Client: The target is a tail fiber assembly protein from Enterobacteriaceae: MQHYKNFKVYHPDKVPAMVLELPDGSPGKITWLQDEDGNDWYDVQQYFADDTMKLLYEKNGVILCHTMDVTELNPVNLSVAEVALESIPAEAVGNLTDGTWCYIDGTIQARVYTDEELQQQAQKKKAELMAQAGKIIFPLALAVKHGMATEEETCQLEAWEKYSVLLSRVNPQKPEWPEKPE

The starting design is a 65-residue minibinder: GEEEYRQRLLETIQSALDAPDNPDVPKRYRRIVRNALHQLRQEVLSGGDLEEIDAELQYYIENFF

Folding the sequences together gives this model.
Amino acid sequence: MQHYKNFKVYHPDKVPAMVLELPDGSPGKITWLQDEDGNDWYDVQQYFADDTMKLLYEKNGVILCHTMDVTELNPVNLSVAEVALESIPAEAVGNLTDGTWCYIDGTIQARVYTDEELQQQAQKKKAELMAQAGKIIFPLALAVKHGMATEEETCQLEAWEKYSVLLSRVNPQKPEWPEKPE
Amino acid sequence: GEEEYRQRLLETIQSALDAPDNPDVPKRYRRIVRNALHQLRQEVLSGGDLEEIDAELQYYIENFF
Repeated sequence: MQHYKNFKVYHPDKVPAMVLELPDGSPGKITWLQDEDGNDWYDVQQYFADDTMKLLYEKNGVILCHTMDVTELNPVNLSVAEVALESIPAEAVGNLTDGTWCYIDGTIQARVYTDEELQQQAQKKKAELMAQAGKIIFPLALAVKHGMATEEETCQLEAWEKYSVLLSRVNPQKPEWPEKPE
Repeated sequence: GEEEYRQRLLETIQSALDAPDNPDVPKRYRRIVRNALHQLRQEVLSGGDLEEIDAELQYYIENFF
């Protein structure tokens, strides 16, 4: 299984003009890449198998792209790994690039967040949902206060107020998110 | 119009990607050109300059296929 880390743009010493210039003399758009060990991206492509998955991943391990055709990848400031299809976790299939999966120590792993990161994420989500609810509640509450609400608007207000109360009680350390009204 | 031109470029790129290998082109340069064709496809899909893409595409077709 192939693994090449931290490709960077470089200028090769000898490149035929046919790949460097367009017919009008302008520079070609080929991006020359070599990994941290000096391997050329276009040379090492020959070593990847046809029936494997190729992963493009960031320095922190997060997977950005995947493909069966290594020539689809352009690994500028990124790493490339080859994995067997059977080694892909079932829960990752279809989700490899959603930011929650990493390539670490030769395997695809679910991204691990610290307890502090999880609590920060939950607190941020709580604040965002409460702000959203407030924007919906405010005009509905005014319509009711001034006797201008339809029956539907009154029902909506009640549902969104109950939701906002449940949101305010969410514990970021063990979040249980109420369903949005509607 | 522009959408018809875009579709024609995408079809031409795909035809080049599906074409038989040219034995007079070293394997390394076949890989370079395939990589470039995929990047041109992404430029078409992301709103790149279609005339510039077309010129580069024709260069690869004329010289490597």

Where do they meet?

Consultant: The binder's second helix lies against the target's I30, W32, D40, Y42, D43, Q45 and Q46, and the stretch from D69 to N74. Its third helix meets a target loop around M18 to P23. All structures and outcomes here are computed, with nothing measured.

Client: Binder H38 hydrogen-bonds to target D69 and T71 and rests against E72, while binder F64 lies on target M18 and V19. Is predicted binding lost with H38R/F64N?

Consultant: Yes, it declines sharply, and no reliable bound arrangement emerges. Either substitution could be responsible.

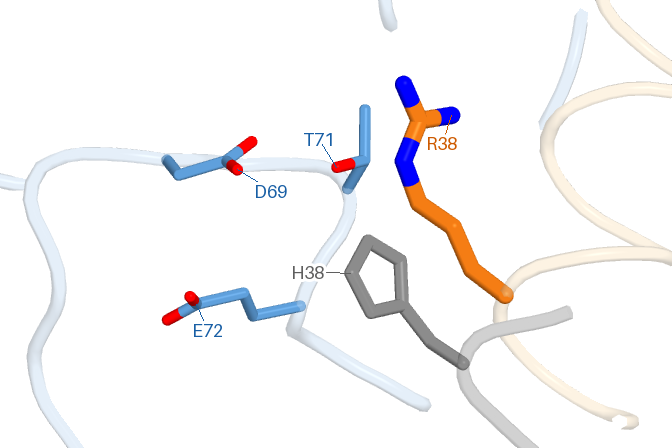
H38R near target D69, T71 and E72, with the old side chain gray, the new one orange and target residues blue. These views use one predicted model apiece and draw its polar contacts as dashes; the text follows the consensus of the predictions, so the two can differ.

Client: Binder R31 hydrogen-bonds to the target's Y42 backbone and touches Q45 and Q46; binder E56 touches target L22 and K29. Tell me whether R31V/E56N gains or loses predicted affinity.

Consultant: Neither; it is about unchanged. V31 keeps only Q45, and N56 just grazes its former partners. Contacts rearrange elsewhere, including a new hydrogen bond from binder N35 to target W41, which may compensate. The starting design remains the baseline.

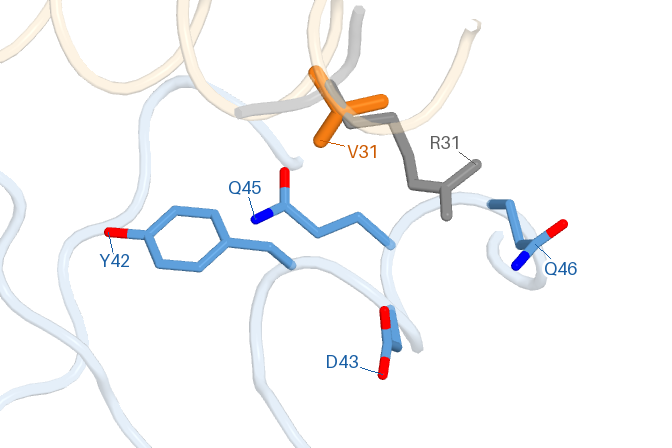
R31V near target Y42, D43, Q45 and Q46.

Client: Binder Y59 hydrogen-bonds to the target backbone at M18 and E21 and lies against M18, L22 and P23. Does Y59F reduce the modelled hold?

Consultant: No, the modelled hold is essentially unaffected. F59 loses the hydrogen bonds but stays on target L22 and P23, suggesting that the hydroxyl is dispensable. The baseline keeps tyrosine.

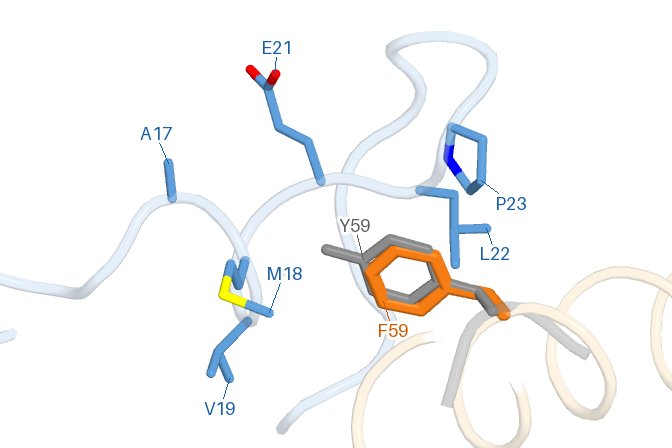
Y59F beside target A17, M18, V19, E21, L22 and P23.

Client: Binder R28 forms salt bridges with target D40 and D43. Would R28Y hurt how the binder sticks?

Consultant: No, it's predicted to help. Y28 settles against target W32, D40, Y42 and D43 and hydrogen-bonds to D40. Covering aromatic surface while keeping a polar partner for D40 probably outweighs the salt bridges. This candidate becomes the baseline.

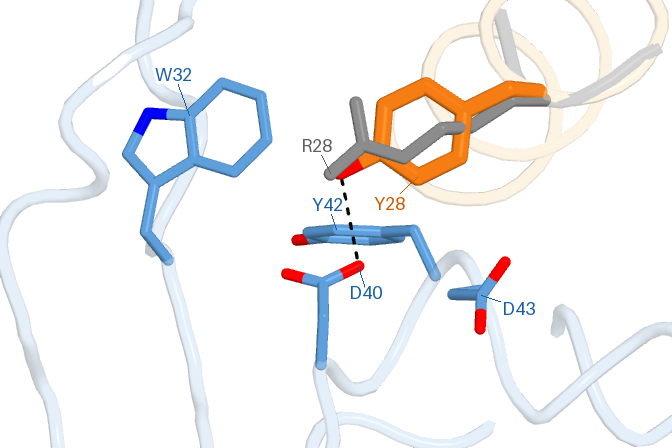
R28Y among target W32, D40, Y42 and D43.

Client: In that baseline, binder N35 rests against target Y42. What happens with N35M?

Consultant: Predicted binding deteriorates badly, leaving no trustworthy docked structure. A longer, nonpolar side chain may not fit where a compact amide does. N35 stays.

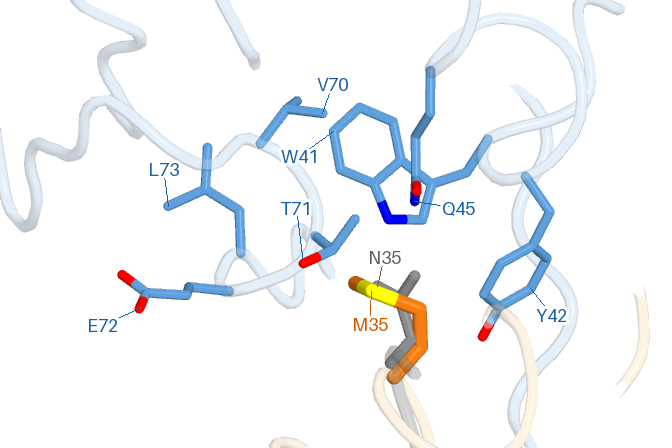
N35M with target W41, Y42, Q45 and V70 through L73.

Client: Binder Y28 has its D40 hydrogen bond and its contacts with target W32, Y42 and D43. Is binding lost with Y28I?

Consultant: Yes, modelled binding declines. I28 only brushes target Y42 and D43. It presumably lacks the ring's reach and flat face, and it cannot hydrogen-bond to D40. Tyrosine stays.

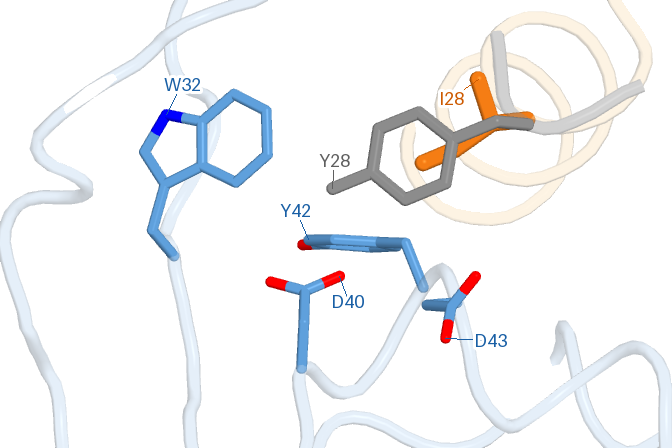
Y28I near target W32, D40, Y42 and D43.

Client: Binder H38 still hydrogen-bonds to target D69 and T71 and touches E72. Tell me whether H38K alone gains or loses affinity.

Consultant: It loses a great deal of predicted affinity. Yet K38 forms a salt bridge with target D69, hydrogen-bonds to T71 and touches E72, so the contacts don't explain the drop. Histidine's compact ring may fit better than a long, flexible cation. H38 stays.

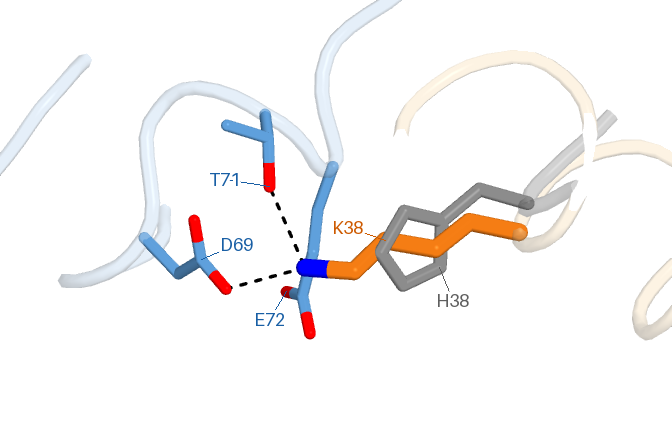
H38K facing target D69, T71 and E72.

Client: Binder P26, in a loop, has no lasting target contact, and binder Y29 touches target P16. Does P26D/Y29A reduce the hold?

Consultant: No, the computed hold becomes firmer. A29 touches target M18, while D26 stays clear of the target. Binder R31 gains contact with target T71, and binder N35 leaves target Y42. Less bulk at 29 might let the helix seat better, or aspartate might stabilize the helix's start, but the effects can't be separated. Both substitutions enter the baseline.

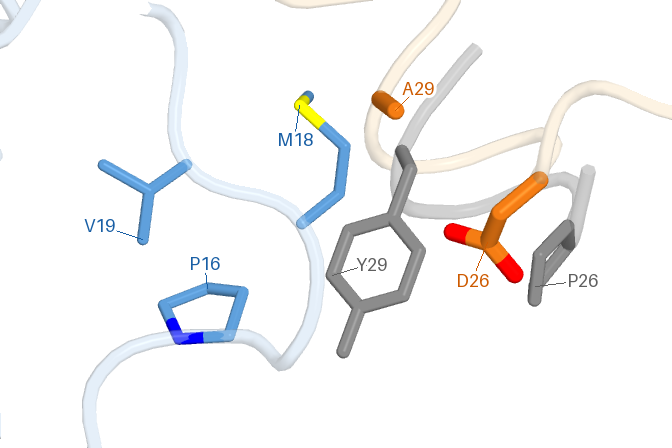
Y29A and P26D, with target P16, M18 and V19.

Client: Binder N35 now hydrogen-bonds to the target's T71 backbone. Would N35D hurt?

Consultant: Yes, it's predicted to hurt severely. The binder shifts: D35 hydrogen-bonds to target Y42, binder K27 pairs with target D50 and D69, and binder Y28 loses target W32 and D40. Aspartate matches asparagine's size but is charged and cannot donate a hydrogen bond, which likely suits this spot poorly. The baseline stands.

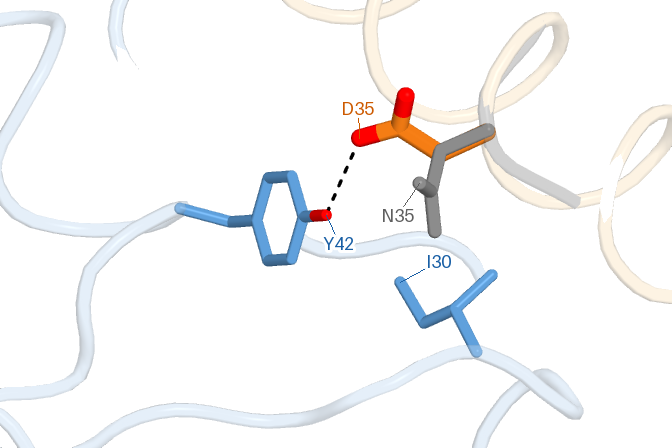
N35D near target I30 and Y42, with the old binder laid onto the new pose.

Client: Binder R31 hydrogen-bonds to the target's Y42 backbone and touches Q45 and T71, and binder N35 bonds to the T71 backbone. What happens with R31M/N35D?

Consultant: Modelled binding deteriorates steeply, with no dependable placement on the target. N35D is already very damaging alone, so this says little about methionine at 31. Neither is kept.

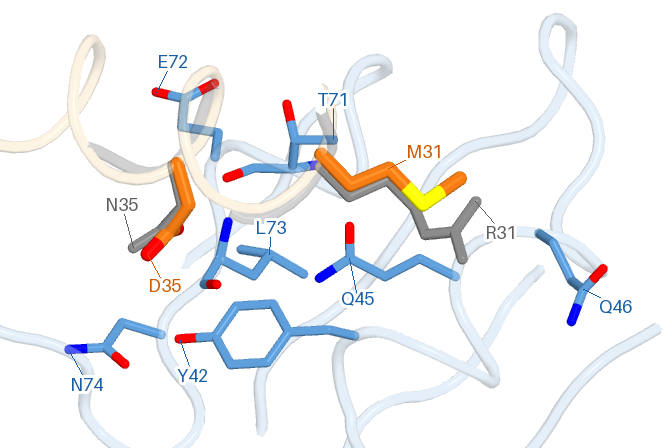
R31M/N35D laid onto the earlier design's pose, with target Y42, Q45, Q46 and T71 through N74.

Client: Again starting from binder N35 and its bond to the target's T71 backbone, is binding lost with N35I?

Consultant: Yes, predicted binding falls heavily, and no convincing complex forms. Isoleucine is branched and nonpolar. Taken with methionine and aspartate, it suggests that this position needs a small, neutral hydrogen-bond donor. Asparagine remains.

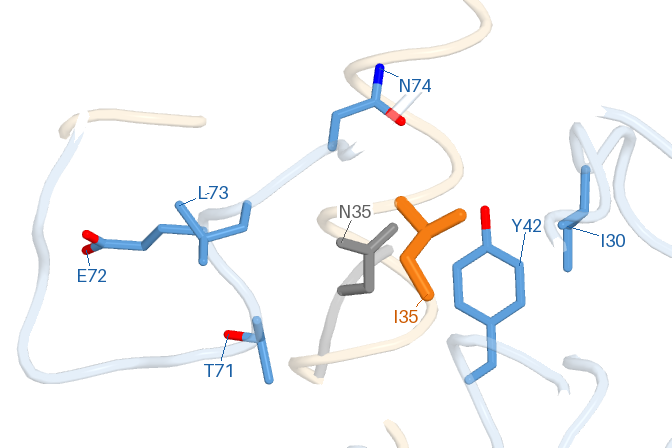
N35I with target I30, Y42 and T71 through N74.

Client: Binder Y28 hydrogen-bonds to target D40 and now also touches P16, besides W32, Y42 and D43. Binder V33 grazes target L20. Tell me whether Y28F/V33F gains or loses affinity.

Consultant: It loses predicted affinity. F28 keeps target P16, W32, Y42 and D43 but gives up D40. F33 reaches target L22, and binder E56 gains a salt bridge with target K29. The missing hydroxyl is a plausible cause, though added bulk at 33 could also be. The baseline is unchanged.

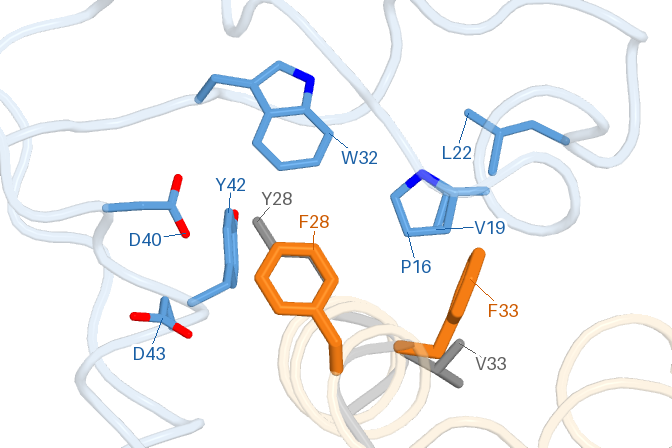
Y28F/V33F with target P16, V19, L22, W32, D40, Y42 and D43.

Client: Binder S46, in the second helix, makes no consistent target contact. Does S46A reduce the hold?

Consultant: No, the predicted hold is about the same. A46 is also off the interface, which probably explains it. Serine stays.

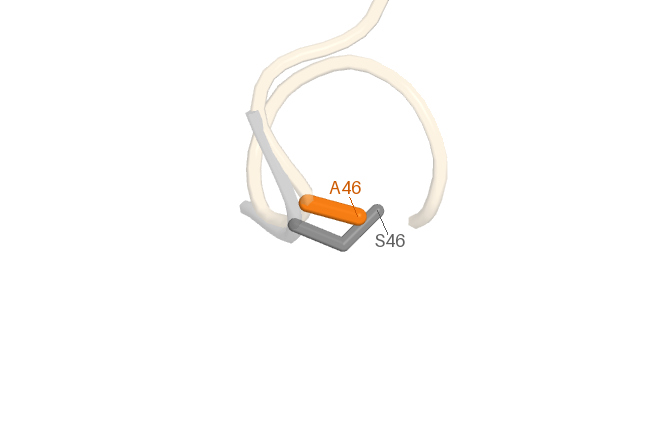
S46A, with no target residue close enough to draw.

Client: G1, at the binder's N-terminus, has no persistent target contact either. Would G1S hurt?

Consultant: No, the model shows no real effect. S1 likewise finds no steady partner, so the baseline keeps glycine.

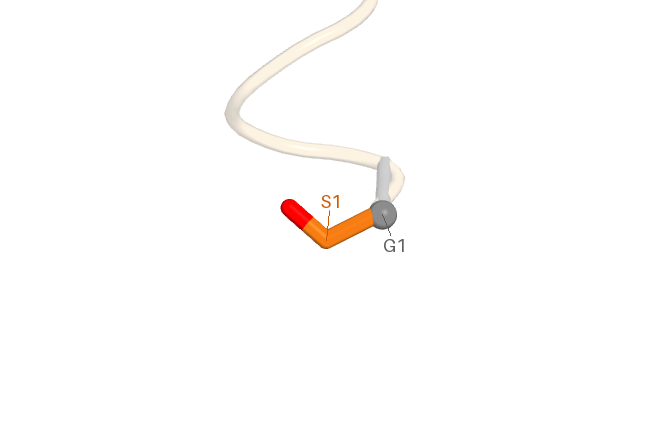
G1S, with the old binder laid onto the new pose and no target residue close enough to draw.

Client: In the binder's third helix, A55 skims target P23 and Y60 rests on target L20. What happens with A55L/Y60L?

Consultant: Predicted binding stays roughly level. Neither leucine holds a target contact, which suggests that these edge contacts contribute little. The pair is not carried forward.

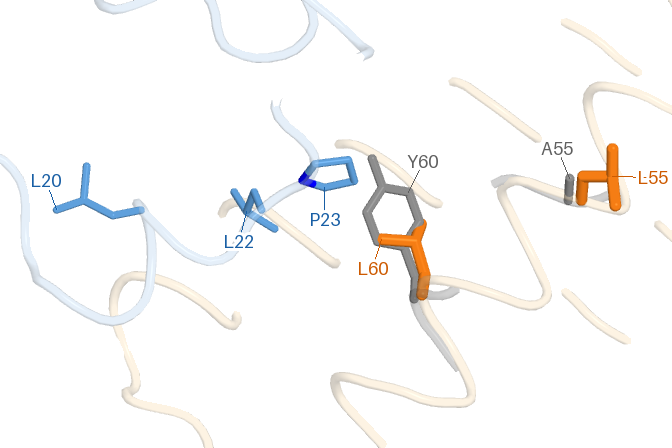
A55L/Y60L near target L20, L22 and P23.

Client: Which design is best overall?

Consultant: The one carrying P26D/R28Y/Y29A. It is predicted to bind far better than the starting design, with a confidently modelled interface: GEEEYRQRLLETIQSALDAPDNPDVDKYARRIVRNALHQLRQEVLSGGDLEEIDAELQYYIENFF

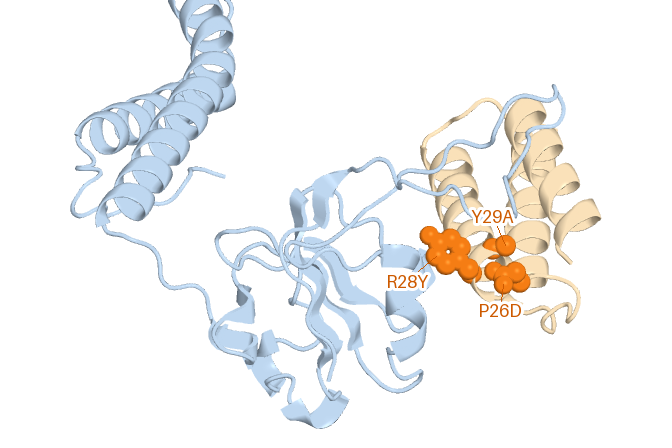
The whole final complex, with the target pale blue, the binder pale orange and side chains that differ from the start as orange spheres.

Client: So what does this target want from a binder?

Consultant: The predictions favor an interface carried by the second helix. At binder position 28 they favor tyrosine, with its ring against target W32 and Y42 and its hydroxyl at D40. At 35 they favor asparagine, bonding to the target's T71 backbone, and at 38 histidine, bonding to D69 and T71. Alanine at 29 and aspartate at 26 are favored as a pair.

Binder I32 covers target L20, I30, W32 and Y42, while binder R34 and R41 pair with target D69 and E72, though no candidate tests those three. The third helix lays aromatic rings on the target's M18 to P23 loop, and tolerates the substitutions at 59 and at 55 with 60.

The predictions argue against methionine, isoleucine or aspartate at binder position 35, lysine at 38, isoleucine at 28, and phenylalanines at 28 and 33 together. Although the site is acidic, positive charge alone does not improve predicted binding; shape and well-placed hydrogen bonds appear to matter more.